Designing a minibinder for the RNA chaperone Hfq

Hfq is a bacterial RNA chaperone that helps small regulatory RNAs pair with messenger RNAs. The site considered here spans a helix and neighboring strands, with a hydrophobic patch bordered by polar and charged side chains.

Target sequence: MLKKAIETPEKNSLSDIETDFVNHAIEKSKELTIFLVNGIKLEGTIIAMGSNSFLLKRDDNIQLVYKHSISTILPLDSTNFID

The starting binder is a helical protein of 94 residues: SSEERLAARLARMRRIFLKTIEDVFEFFKDIDDPEQAYEFVMNAISSFYDRWTSVVESGDLSEELAEKYNEQGDAVIEIAQEKLEEFLEAAANS

Predicted complex (target, then binder):
């Protein structure tokens, strides 16, 4: 039953605020720009989050992105990124 | 009606969730990392559970009706869990 607790191990390297931001982006299927620390820019939608990574989808392509490689996450339409 | 809007919202959440599960399995089908696939799916299930129960609670429904919608969420989670078991079994046998 949904009323019983479902426990999963969570090993997130992000703070609670950063994790909430990413979870919100996943729920809203927000288009994001992700800047990596090496200067690479990625665009797409985060569809799933793991302990140390997430899956970024652009069109029909999915790639694994490690959380520690990220410098900045920017909503593609940042003026309308409202909860 | 407000209940019809709630039901439509829950149906969209179900559809998006099951699509996410399929996308995770598609990504990992040729990658020998069942532990990471497990983490992605279990995190998606936990997030789905939290969001589903929150949406049902926000609907101001009788306890009986809320439980019926939550039973529907349980069925969706069971589908995802069954698919995860099938994926992990296939990975172990490959």

All structures and binding effects here come from evaluating computer models of the interface, not from measurements. Each variant is built on the current lead, initially the starting design, and compared with it.

1. What do Asp23Glu, Trp52Tyr and Glu71Asp, one in each binder helix, do together? Result: The calculation sees essentially no change, and the starting design stays. Like the aspartate before it, Glu23 lies against Hfq's Ile47 and Ile62 and forms a salt bridge with its Lys57, so either acid appears to fit. The other two positions graze the target's N-terminus at most.

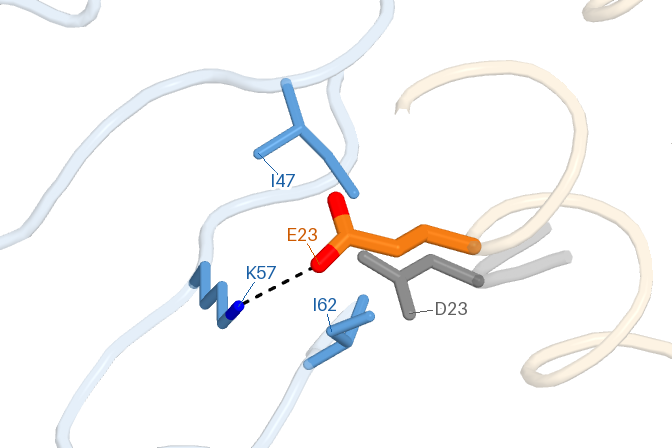
Binder mutation Asp23Glu beside Hfq's Ile47, Lys57 and Ile62, with the old side chain gray, the new one orange and target residues blue. The close-ups each come from a single predicted structure, whose polar contacts are dashed; only those that persist from model to model count as bonds in the text.

2. How does the binder respond to Asp23Ser, Arg51Ile and Asp74Ser? Result: This variant is predicted to bind far more weakly and is dropped. It cannot be placed reliably on Hfq, so only the old contacts offer clues. Serine cannot reproduce the salt bridge from Asp23 to the target's Lys57, and Asp74 had touched Hfq's Met1 and Leu2. Those changes may outweigh any relief from removing Arg51's positive charge near the target's Lys28.

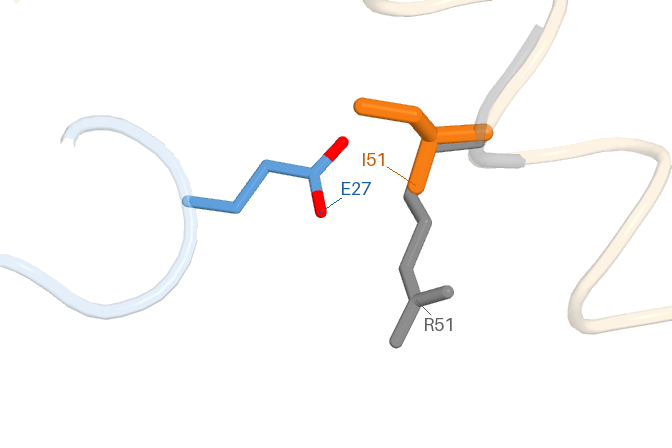
Arg51Ile near Hfq's Glu27, with the variant overlaid on the earlier design's pose.

3. What happens with Thr20Arg, in the binder's first helix? Result: It outperforms the starting design in silico by a wide margin and becomes the current lead. The short threonine only brushed Hfq's Ile47 and Ala48. Arginine lays its long chain against the target's Ile26 and Ile47 and hydrogen bonds to Ser29 and the backbone of Ile26, a combination of reach and polarity that probably explains the gain. The binder also shifts: its Val24 meets Hfq's Leu55, its Glu39 gains a hydrogen bond to the backbone of Hfq's Ser51, and its Tyr49 leaves Hfq's Leu2.

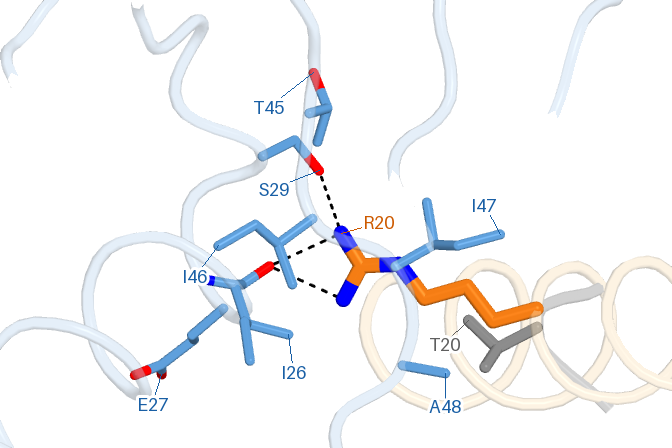
Thr20Arg among the target's Ile26, Ser29, Ile47 and Ala48.

4. What comes of combining Asp23Tyr in the first helix with Glu39Gln and Phe40Ala in the second? Result: The set is expected to hurt binding severely and is discarded, with no dependable pose to inspect. In the current lead, Phe40 rests on Hfq's Ala48, Met49, Gly50, Ser53, Phe54, Leu55 and Leu64, a surface far too broad for alanine to cover. Tyrosine also removes Asp23's charge, and glutamine may alter Glu39's hydrogen bonds to the target's Ser51, so the blame cannot be assigned to one mutation.

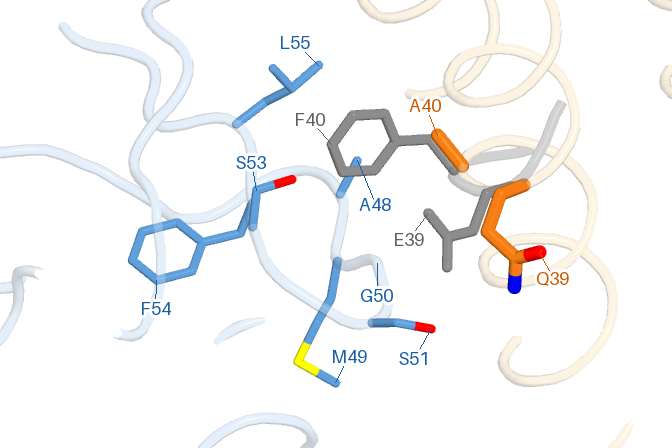
Phe40Ala and Glu39Gln overlaid on the earlier pose, near Hfq's Met49, Ser51, Phe54 and Leu55.

5. How do Phe27Tyr, Gln36Met and Phe40Glu fare? Result: They are strongly disfavored by the calculation, and the current lead stands. No convincing complex emerges. The binder's Phe27 had nestled against Hfq's Leu55, Ile62, Gln63 and Leu64, while Gln36 hydrogen bonded to Hfq's Ser53. Adding a hydroxyl to Phe27 or losing that bond could matter, but a charged glutamate on the largely nonpolar surface under Phe40 is the likeliest problem.

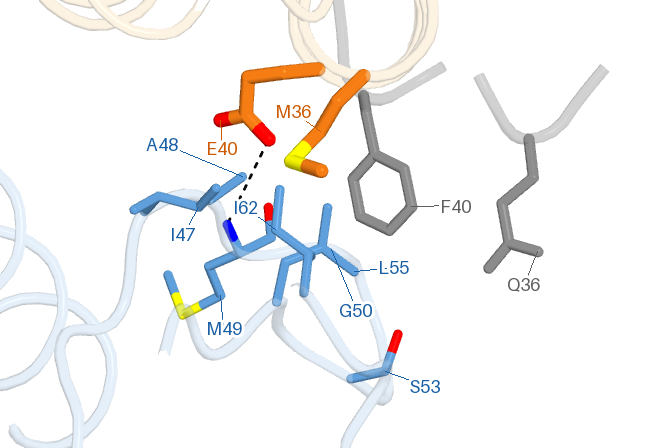
Phe40Glu and Gln36Met near the target's Ala48, Met49, Ser53 and Leu55.

6. What about Arg20Lys with Gln36Leu and Phe40Asp? Result: The trio is predicted to destabilize the complex greatly and is not kept. Its placement is again uncertain. Lysine retains the charge of the binder's Arg20 but has fewer hydrogen-bond donors, and leucine cannot hydrogen bond to Hfq's Ser53. Aspartate, short and charged, seems especially ill suited to replace Phe40 against the target's Leu55 and Leu64.

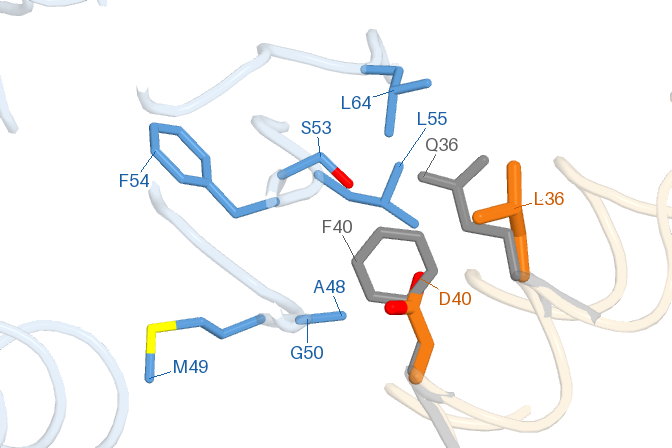
Phe40Asp and Gln36Leu overlaid on the earlier pose, beside Hfq's Ser53, Phe54, Leu55 and Leu64.

7. What does Arg20Glu do on its own? Result: It underperforms badly in silico, so arginine stays. Glutamate makes only glancing contact with Hfq's Ile26 and Ile47, and the hydrogen bonds to Ser29 and the Ile26 backbone disappear. The pose moves, and the binder's Glu39 loses touch with the target's Gly50. A carboxylate cannot donate a hydrogen bond to a backbone carbonyl, which suggests that this spot wants a donor as well as length.

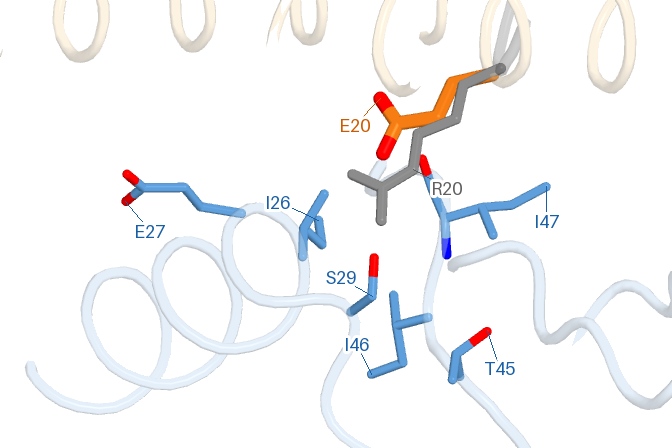
Arg20Glu beside the target's Ile26, Ser29 and Ile47.

8. What is the effect of Arg51Met, in the second helix? Result: The variant is predicted to bind more weakly and is set aside. In the current lead, Arg51 both leans on Hfq's Glu27 and forms a salt bridge with it. Methionine preserves the packing but has no charge, so the lost pairing is the probable cost.

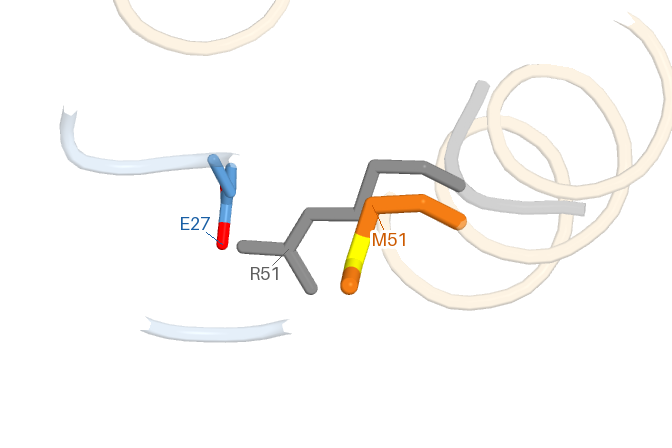
Arg51Met next to Hfq's Glu27.

9. How do Tyr49Arg and Ser54Arg in the second helix fare with Asn70Tyr in the third? Result: Together they are expected to help, and all three enter the current lead. Ser54 had no lasting contact, whereas Arg54 reaches Hfq's Glu27 to form a salt bridge. The binder's Arg51 also gains a hydrogen bond to that glutamate's backbone. Positions 49 and 70 do not engage the target steadily before or after, making Arg54 the plausible contributor, though it is not tested alone.

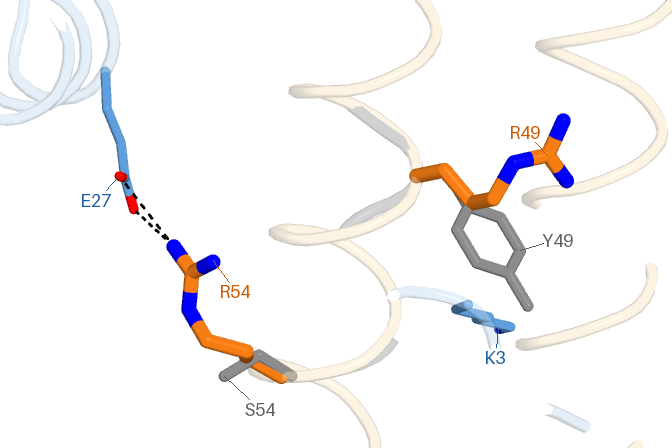
Ser54Arg and Tyr49Arg with Hfq's Lys3 and Glu27, the old binder overlaid on the new pose.

10. Does Ser2Lys, at the start of the first helix, make a difference? Result: Predicted binding is about the same, and the mutation is not adopted. Neither side chain has a consistent partner on Hfq, so the added charge presumably has little to act on.

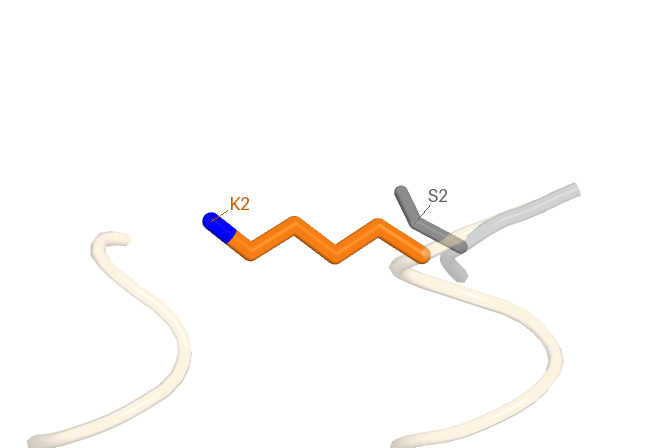
Ser2Lys on the binder, with no target residue near enough to draw.

11. What follows from Tyr38Arg, Ser47Asn and Ile77Leu? Result: The calculation rates this variant level with the current lead, which stays. Asn47 hydrogen bonds to Hfq's Asn23, which serine only skimmed, while binder positions 38 and 77 remain without steady contacts. An extra bond at the rim may add little because it competes with water.

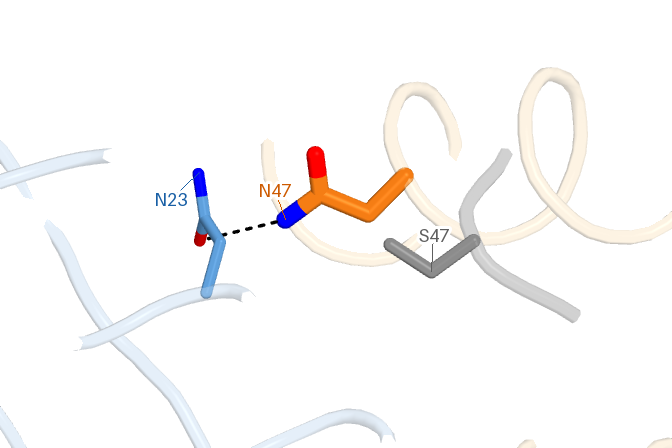
The binder's Ser47Asn beside the target's Asn23.

12. How does the complex respond to Lys19Glu, Trp52Tyr and Thr53Ala? Result: They are predicted to destabilize it substantially and are rejected. The binder's Lys19 sat near the like charge of Hfq's Lys57, but glutamate forms no salt bridge in its place. Positions 52 and 53 have no steady target contact either way. The binder moves, gaining a hydrogen bond from Ser47 to Hfq's Asn23 but losing Arg51's packing and backbone bond at Hfq's Glu27 and Glu39's packing on Hfq's Ser51. These losses may matter, but the contacts do not reveal which mutation causes the shift.

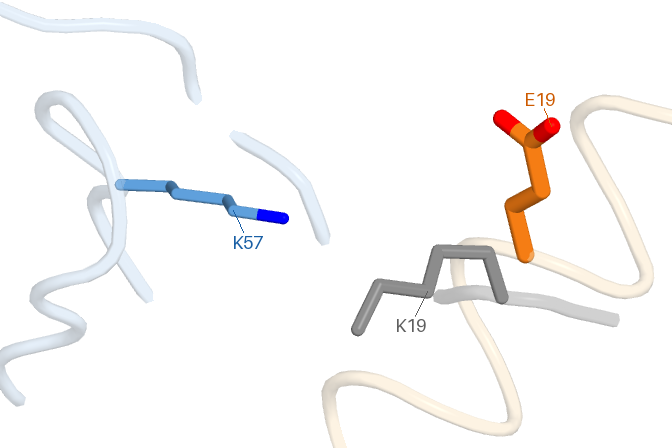
Lys19Glu near Hfq's Lys57.

13. What does Asp32Gly, in a binder loop, change? Result: It is expected neither to help nor to hurt appreciably, so aspartate stays. The position has no stable contact with either residue, yet its neighbors adjust. The binder's Phe28 meets Hfq's Leu55, Gln36 leaves Hfq's Ser53 and Leu64, and Phe40 also loses Leu64. The gain and losses may roughly cancel.

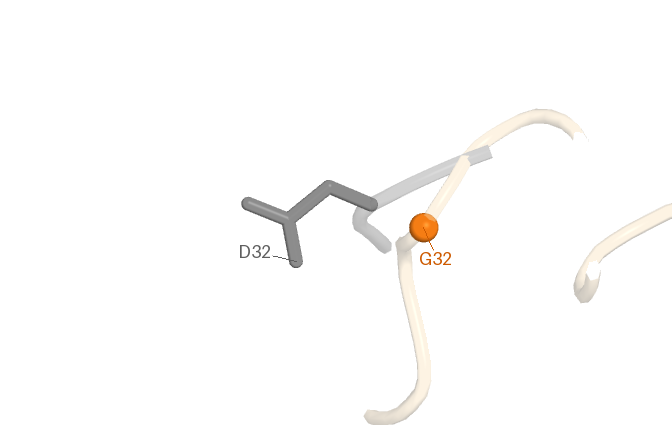
Asp32Gly in the binder, with no target residue close enough to show.

14. What does Gln36Met do by itself? Result: It performs about as well as the current lead in silico and is not carried forward. Methionine still touches Hfq's Leu64 but gives up the hydrogen bond to Ser53, which therefore looks dispensable. This points to Phe40Glu or Phe27Tyr as the trouble in variant 5.

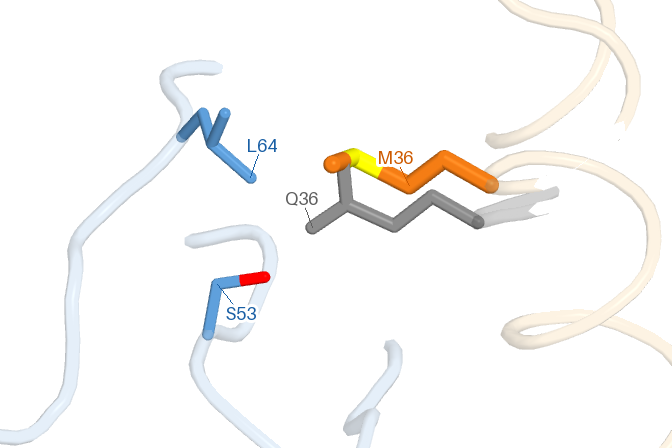
Gln36Met beside the target's Ser53 and Leu64.

15. How do Arg12Tyr, Phe40Lys and Arg49Asp affect the design? Result: The calculation heavily disfavors them, leaving the current lead in place. No trustworthy binding arrangement appears. The binder's Arg12 had only grazed Hfq's Asp83, and Arg49 had no steady partner, so suspicion falls on Phe40Lys. A positive charge seems no better suited to that nonpolar surface than a negative one.

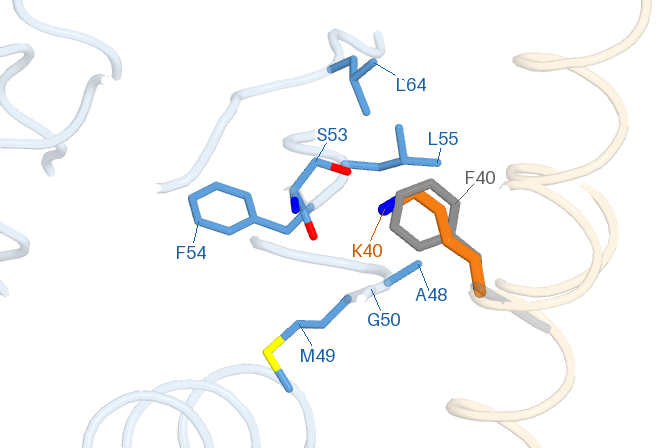
Phe40Lys overlaid on the earlier pose, near Hfq's Met49, Phe54, Leu55 and Leu64.

16. What happens with Phe40Asn, Asp50Asn and Arg54Met, all in the second helix? Result: Binding is predicted to be much weaker, and the variant is dropped. Its pose is too uncertain to interpret. Asparagine is uncharged but probably too small and polar to replace Phe40's ring, and methionine forfeits Arg54's salt bridge to Hfq's Glu27. The binder's Asp50 had no regular contact to lose.

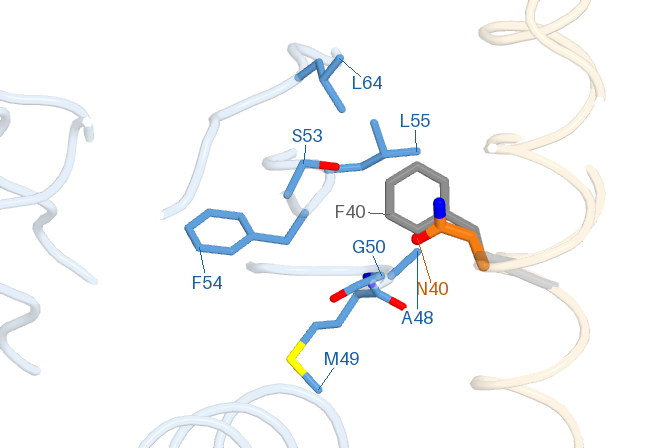
Phe40Asn overlaid on the earlier pose, near the target's Met49, Phe54, Leu55 and Leu64.

The best design overall is variant 9, carrying Thr20Arg, Tyr49Arg, Ser54Arg and Asn70Tyr. It far outperforms the starting design in silico, and its interface is modelled with confidence.

Final sequence: SSEERLAARLARMRRIFLKRIEDVFEFFKDIDDPEQAYEFVMNAISSFRDRWTRVVESGDLSEELAEKYYEQGDAVIEIAQEKLEEFLEAAANS

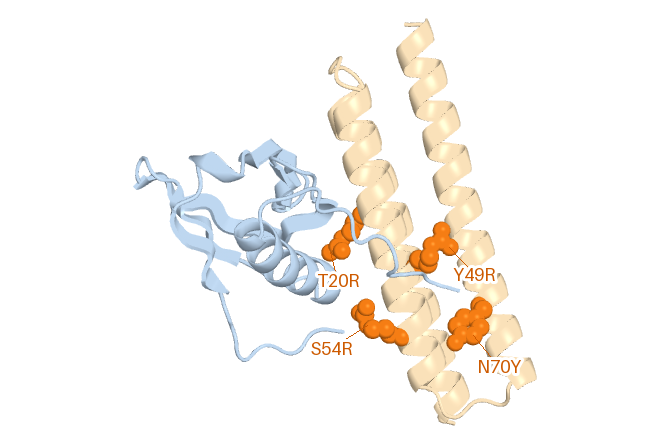
The whole final complex, with Hfq pale blue, the binder pale orange and side chains that differ from the start as orange spheres.

So what does Hfq want from a binder? The predictions favor a hydrophobic center, with the binder's Phe40, Phe27 and Val24 gathered around the target's Leu55. Every variant that puts a small, polar or charged residue at position 40 fares far worse, although each carries other mutations too.

Around that center, the clearest computed preference is for arginine at binder position 20, long enough to cover Hfq's Ile26 and Ile47 while donating hydrogen bonds. The models also favor arginines at 51 and 54 facing Hfq's Glu27, and accept either acid at 23 opposite its Lys57. The binder's Glu39 and Asn43 hydrogen bond to the target's Ser51 and Met49 backbone, respectively, though neither is tested alone, while position 36 takes glutamine or methionine.

The calculations argue against a short or acidic residue at 20, giving up the ring at 40, and removing the positive charge near Hfq's Glu27. They also caution against assuming that an extra hydrogen bond or one less charge repulsion will improve the complex.